# Shaping a nanobody against FimT

The target, Tfp pilus assembly protein FimT from Rhizobium, possibly a single domain: MSMKTLILSAAIVFASTAAFAGGNVSVTSQSGTGNMAATGQVGHGNFSGIGQVGKGNYAQSLQSGKNNISATAQFGKANQSYTNQAGKANLSATVQFGHSNYSETDQSGKGNMSVTVQH

The starting nanobody: QVQLVETGGGLVQAGGSLRLSCATSGFISSTDSVGWYRQAPGKERELVASIPPSGRAFYADSVKGRFTISRDNAKNTISLEMNSLKPDDTAVYYCNIGRPGSRWDENWGQGTQVTVSS

Modelled complex:
Amino acid sequence: MSMKTLILSAAIVFASTAAFAGGNVSVTSQSGTGNMAATGQVGHGNFSGIGQVGKGNYAQSLQSGKNNISATAQFGKANQSYTNQAGKANLSATVQFGHSNYSETDQSGKGNMSVTVQH
Amino acid sequence: QVQLVETGGGLVQAGGSLRLSCATSGFISSTDSVGWYRQAPGKERELVASIPPSGRAFYADSVKGRFTISRDNAKNTISLEMNSLKPDDTAVYYCNIGRPGSRWDENWGQGTQVTVSS
């Protein structure tokens, strides 16, 4: 990744952060073959990051409300991750390694935190 | 671009039931997520229920145990069965489809009004 690409990506994230009071930010990065990501955001100040490296990984992040944060990273084959957040200030981080892992995170309410690591 | 038409809303007394339907102009793929959202006057649109490709439905806490989301891909329809309705459920209800790699926030229908009287 070139320095110009890193600077541009950081500037986009910072500009989106300045707009978080009125908007949502979704960042998706996919490397490999057949990776799928779906993000739905309704509300304000929600952030979703999805990173996929490998083959056939599937990630979904659905956020409703305010200031929810979701981060998902998948490394390998056919890993599946589903994150649903409804409410305020919920935090989810999911990291999957290997193959055929399945994770589902459902958060409702305020200030819930979940961290999932699978091998 | 898929068109979404919501139907089935109306006026109902608290404790009553309604069934909402969403017709889509295109096919619903097995890799799509489907969902129902609602927006009350003066409030922001919120997720009510969704079905991801895994088939496991998600429900907001305010509707758990009362609402049931379903999808029929062969008929290109998404449904929301609403039981034990409360005045707080009064809103315009919208369906949506979450496709991988698309901008889902551009894909709203006109919605269907649900009004629950006390």

The site lies mostly on the target's strands and includes small A38 and G40, hydrophobic V42 and L62, aromatic Y58 and Y82, and acidic E104 and D106. Numbering runs sequentially along each chain, without an antibody scheme. All structures and binding effects here are computed, not measured.

## G98V

Q: What does valine do in place of this CDR3 glycine?

A: Predicted binding is stronger, and this candidate becomes the working design. The starting nanobody has no reliable placement, whereas V98 now rests against target A38 and G40. These small residues probably leave room for a compact hydrophobic group.

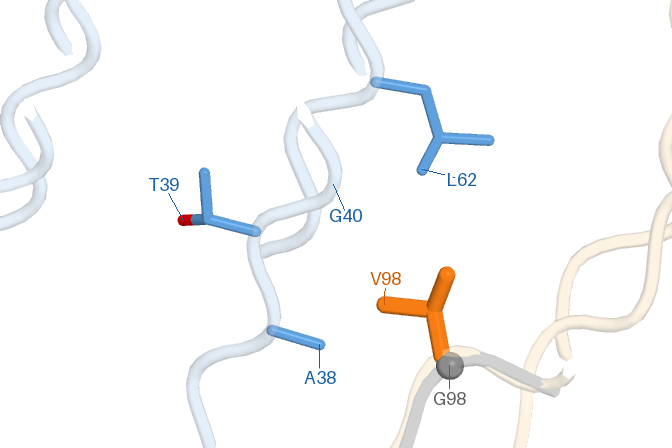
G98V near target A38, G40 and L62, with the old side chain gray, the new orange and target residues blue. Throughout, dashed lines are the polar contacts of just the one model drawn; the text follows the consensus of the predictions, so the two can differ.

## S54R

Q: How does arginine fare at this CDR2 position?

A: It is inferior by the score, so serine stays. S54 lies against target Y82 and Y102; with arginine, the whole binder's placement becomes uncertain. The long side chain may not fit beside those rings.

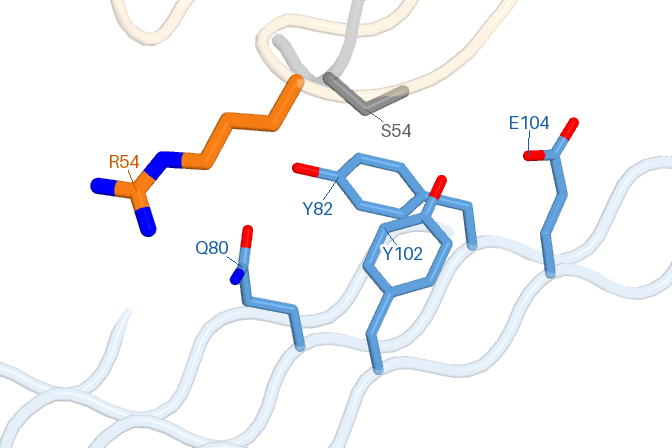
S54R near target Y82, Y102 and E104.

## T31Y and S50T

Q: What happens when CDR1 and CDR2 change together?

A: Predicted binding is far stronger, and both mutations are kept. Y31 retains threonine's backbone hydrogen bond to target Y58, adds one to Y82, and trades contact with M36 for Y58. T50 settles against target L62, which serine only grazed. Elsewhere, binder E44 meets target G43, and binder W104 loses its bond to target T39. Neither mutation can take sole credit.

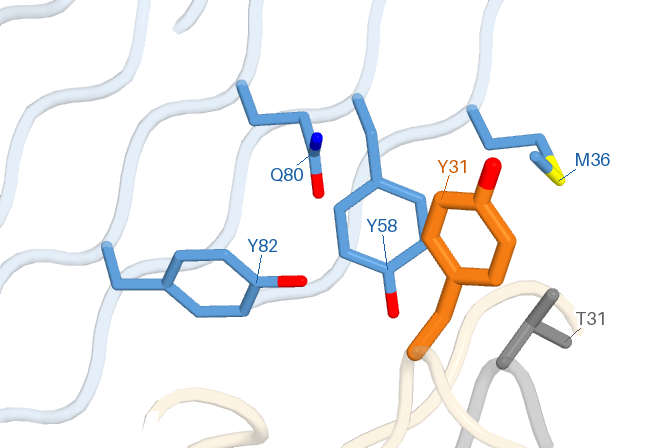
T31Y near target M36, Y58 and Y82.

## P52K

Q: What follows from replacing this CDR2 proline with lysine?

A: The mutation is predicted to be beneficial and joins the working design. K52 preserves proline's contact with target Y82 and adds salt bridges to E104 and D106, so complementary charge is the likely reason. Binder V98 also reaches target L62.

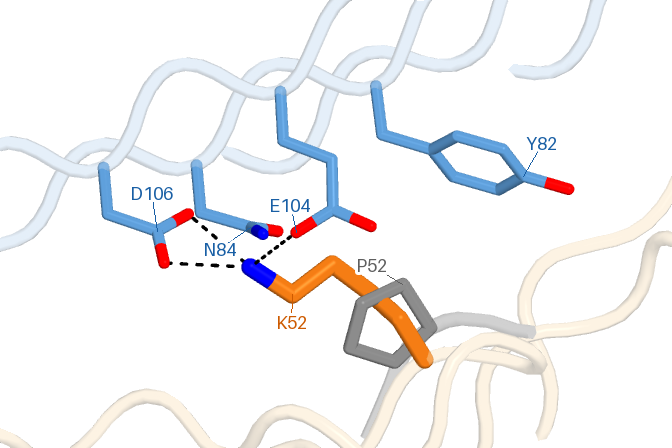
P52K near target Y82, E104 and D106.

## Y31H

Q: Does it matter which ring occupies binder position 31?

A: Histidine is predicted to be neutral, and tyrosine stays. Contact with target M36 goes, but the backbone bonds to Y58 and Y82 survive, suggesting that the M36 contact contributes little.

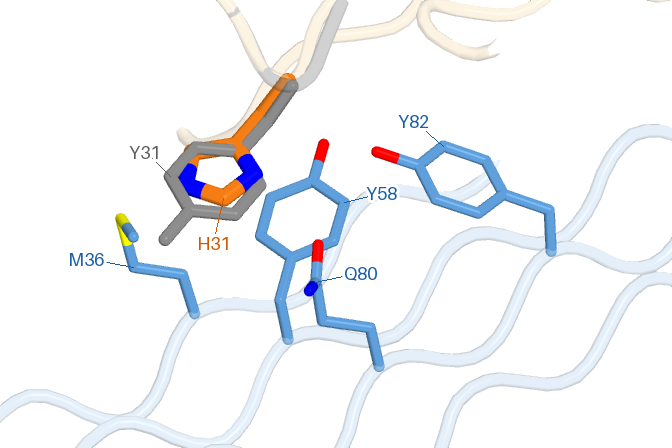
Y31H near target M36, Y58 and Y82.

## P53Y and F58Y

Q: What do two new tyrosines do in CDR2?

A: The candidate is far inferior by the score and is dropped. P53 leaned on target Y82, while Y53 finds no lasting partner. At binder position 58, tyrosine hydrogen-bonds to the backbone of target A86 and Q107 but loses phenylalanine's contacts with Q85 and S108. Binder K52 also loses its bridge to target D106. New hydrogen bonds evidently need not offset losses elsewhere.

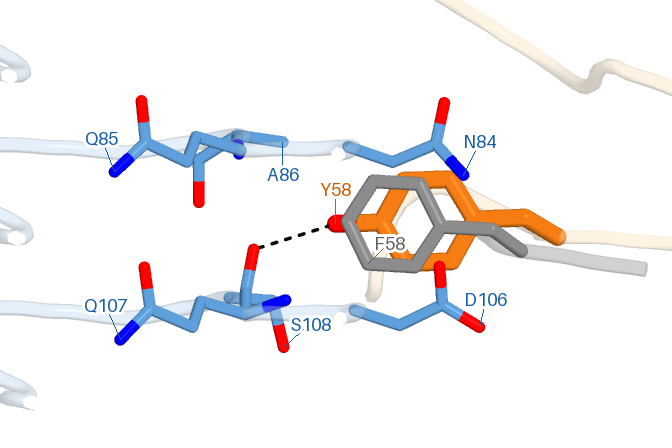
F58Y near target Q85, A86, Q107 and S108.

## S33Y and P53Y

Q: And if P53Y is paired with a CDR1 tyrosine?

A: Predicted binding is much weaker, so neither is kept. Y33 exchanges serine's hydrogen bond to target Q60 for one to N84 and lies against Q60, L62 and Y82. Binder Y53 again lacks a stable contact. That makes P53Y a suspect, though it is never tested alone.

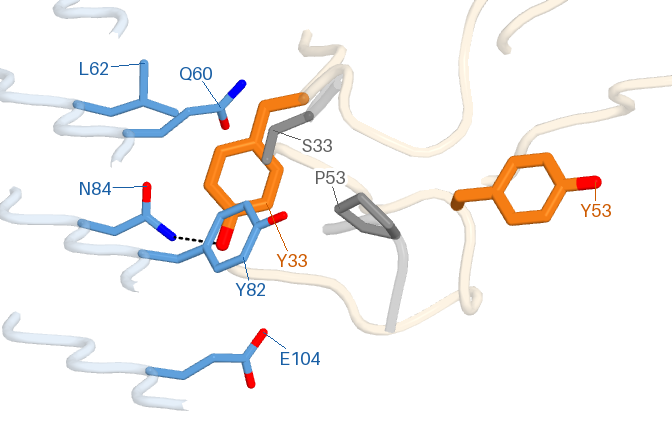
S33Y and P53Y near target Q60, Y82 and N84.

## Y31T and V98G

Q: What if two positions return to their starting residues?

A: The reversal is predicted to be strongly deleterious and is discarded. G98 keeps the backbone bond to target Q60 but loses valine's packing against A38, Q60 and L62. T31 gives up target M36 and the bond to Y82. Either set of losses could contribute.

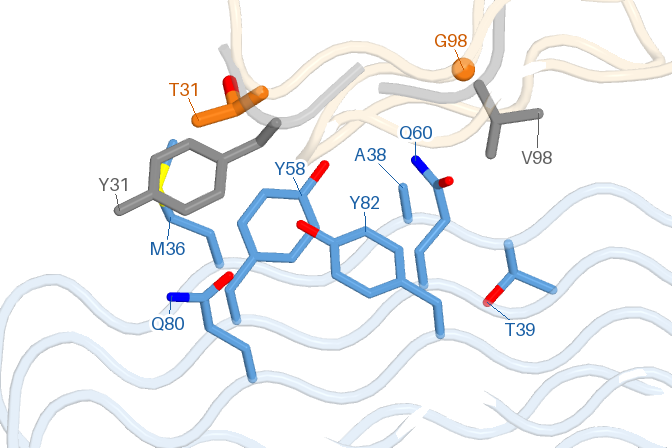
Y31T and V98G near target M36, A38, Q60 and Y82.

## Y31W and F58Y

Q: How do larger aromatics fare at these positions?

A: They are far inferior by the score, leaving the working design unchanged. W31 loses the backbone bond to target Y82. Binder F58 spanned target N84 to A86 and D106 to S108, whereas its replacement touches only D106. The added hydroxyl may disturb the ring's broad fit.

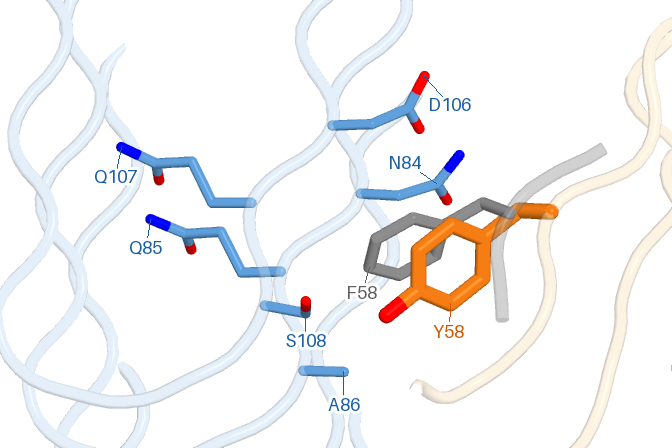
F58Y near target N84, A86 and D106.

## Y31S and W104F

Q: What comes of shrinking two aromatic residues?

A: Predicted binding is about the same, and the pair is not adopted. S31 loses target M36 and bonds through the backbone to Y58 and Q60 instead of Y58 and Y82. F104 stays on target G40, exchanging tryptophan's L62 contact and Q41 backbone bond for contact with V42. A ring at binder position 31 seems dispensable here.

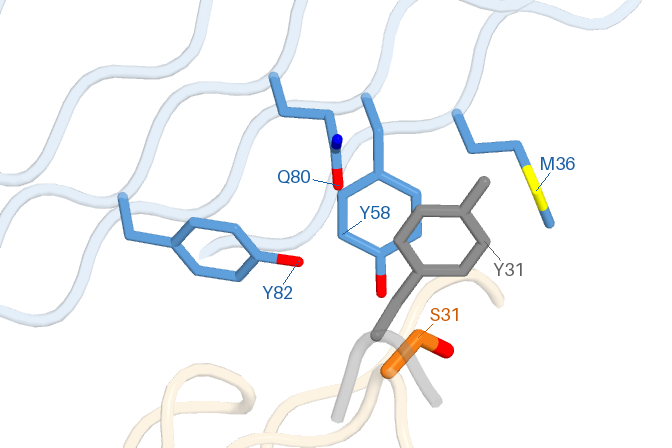
Y31S near target M36, Y58 and Y82.

## Y31V and F58A

Q: What if small aliphatic groups replace these rings?

A: Predicted binding is far weaker, so both rings stay. V31 maintains the backbone bonds to target Y58 and Y82, but A58 retains only target D106 from phenylalanine's wide footprint. Binder K52 also loses its bridge to target E104. F58A looks the likelier cause, although the pairing prevents certainty.

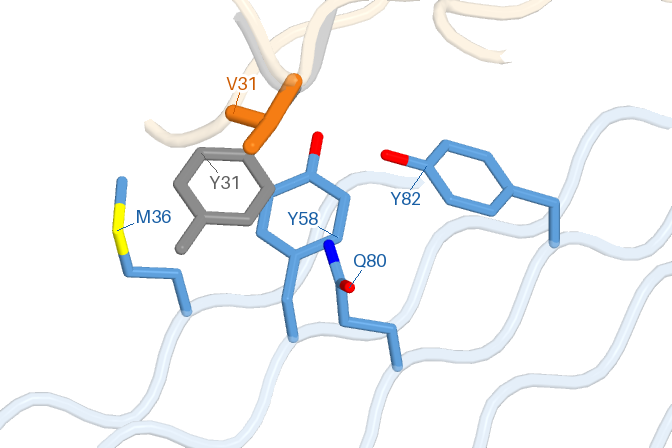
Y31V near target M36, Y58 and Y82.

## R56K

Q: How does one positive residue compare with another in CDR2?

A: They are about level by the score, and arginine remains. Its salt bridge to target E104 gives way to glancing contacts with E104 and D106, so that bridge may add little.

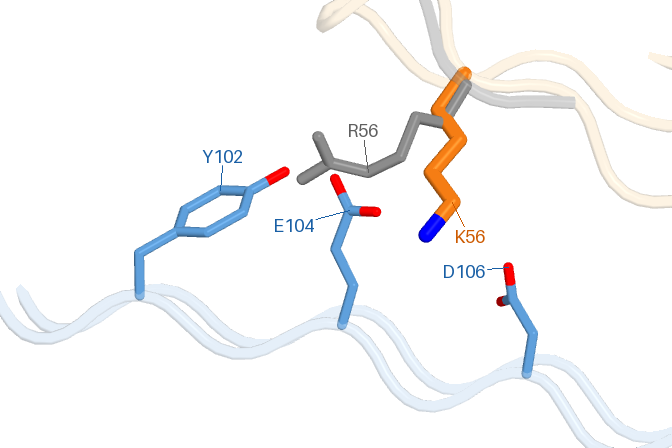
R56K near target E104 and D106.

## R56N and W104G

Q: What happens without this charge and this CDR3 ring?

A: The pair is predicted to be highly deleterious and is set aside. N56 replaces the salt bridge to target E104 with a hydrogen bond. Binder G104 merely brushes target T39, losing tryptophan's hold on G40, Q41 and L62. Removing the ring plausibly leaves that surface uncovered, though the lost charge may also matter.

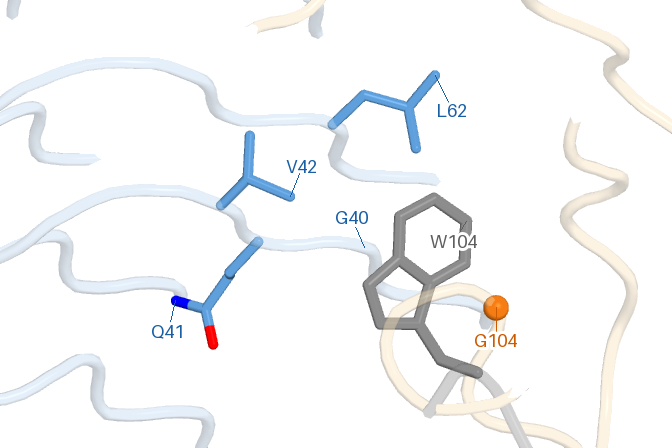
W104G near target G40, Q41 and L62.

## R99G and W104F

Q: How does CDR3 respond to glycine at 99 with phenylalanine at 104?

A: This candidate is superior by the score and becomes the working design. F104 again covers target G40 and V42 in place of G40 and L62. G99, like arginine before it, hardly reaches the target, while a backbone bond from binder Y31 moves from target Y58 to Q60. These contacts do not clearly explain the gain.

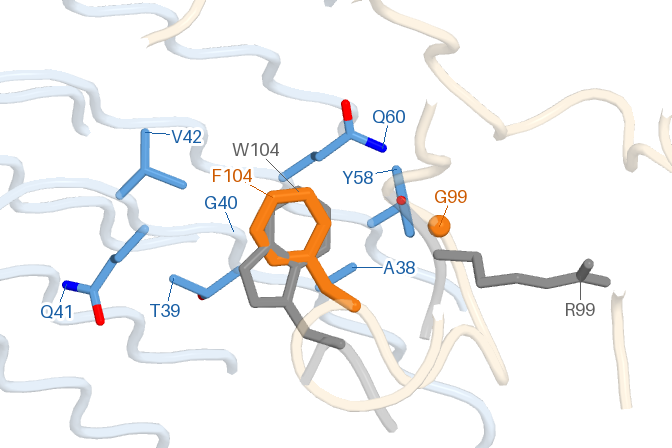
R99G and W104F near target A38, G40, V42 and Y58.

## K52Y

Q: What does tyrosine do opposite the target's acidic patch?

A: Predicted binding is weaker, so lysine stays. Y52 spreads across more of the target and hydrogen-bonds to N84 and D106, but forfeits lysine's salt bridges to E104 and D106. Although binder R56 gains a bridge to target D106, charge at position 52 appears more useful than coverage.

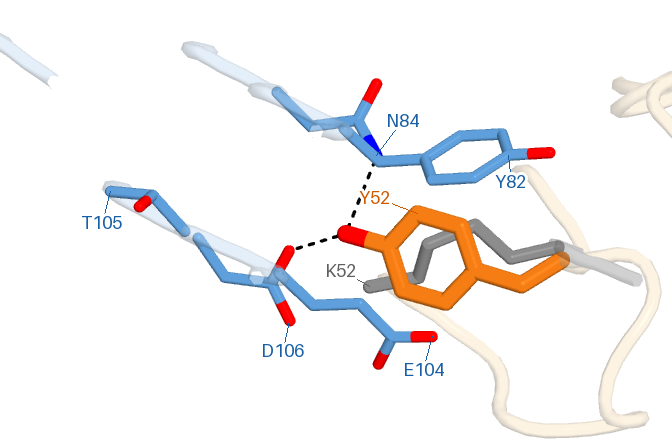
K52Y near target N84, E104 and D106.

## V98F and G99D

Q: What do a ring and an acid do side by side in CDR3?

A: The candidate is far inferior by the score and is not kept. F98 adds target G40, S61 and L62 to valine's contacts, while D99 remains as peripheral as glycine. However, binder Y37 and W108 lose target V42, and binder T50 loses target L62. The ring may displace its neighbours, or the new charge may be costly.

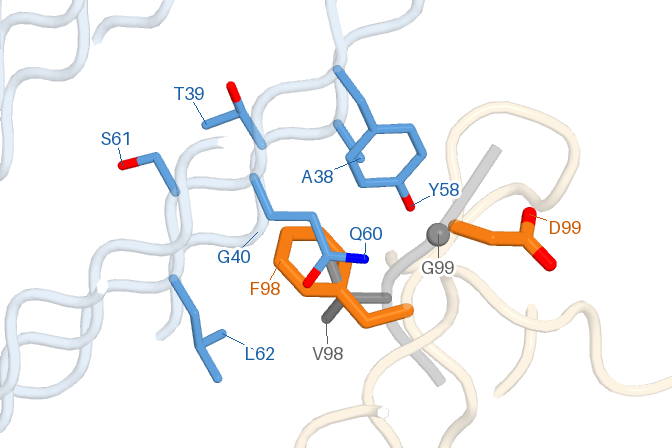
V98F and G99D near target A38, G40, Q60 and L62.

## What this target wants from a binder

The best design, far superior to the start by the score, carries T31Y, S50T, P52K, G98V, R99G and W104F: QVQLVETGGGLVQAGGSLRLSCATSGFISSYDSVGWYRQAPGKERELVATIKPSGRAFYADSVKGRFTISRDNAKNTISLEMNSLKPDDTAVYYCNIVGPGSRFDENWGQGTQVTVSS

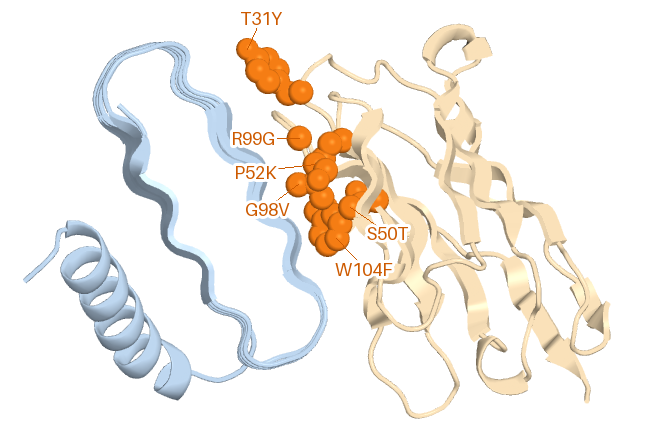
The final complex, with the target pale blue, the binder pale orange and side chains that differ from the start as orange spheres.

In CDR2, the predictions favor a positive K52 facing target E104 and D106, and phenylalanine at 58 across the strands bearing target N84 and Q107. In CDR3, they favor compact V98 beside target A38 and an aromatic at 104 over target G40. Binder position 31 tolerates several side chains and seems to contribute through backbone hydrogen bonds. Binder T50 and framework residues Y37, R45, L47 and W108 together cover target V42 and L62.

The predictions disfavor arginine at binder position 54 and tyrosine at 52. On evidence from paired mutations only, they also discourage tyrosine at 53, tyrosine or alanine at 58, glycine at 104, and V98F with G99D. Overall, they favor matched charge and well-fitting side chains over simply adding contacts.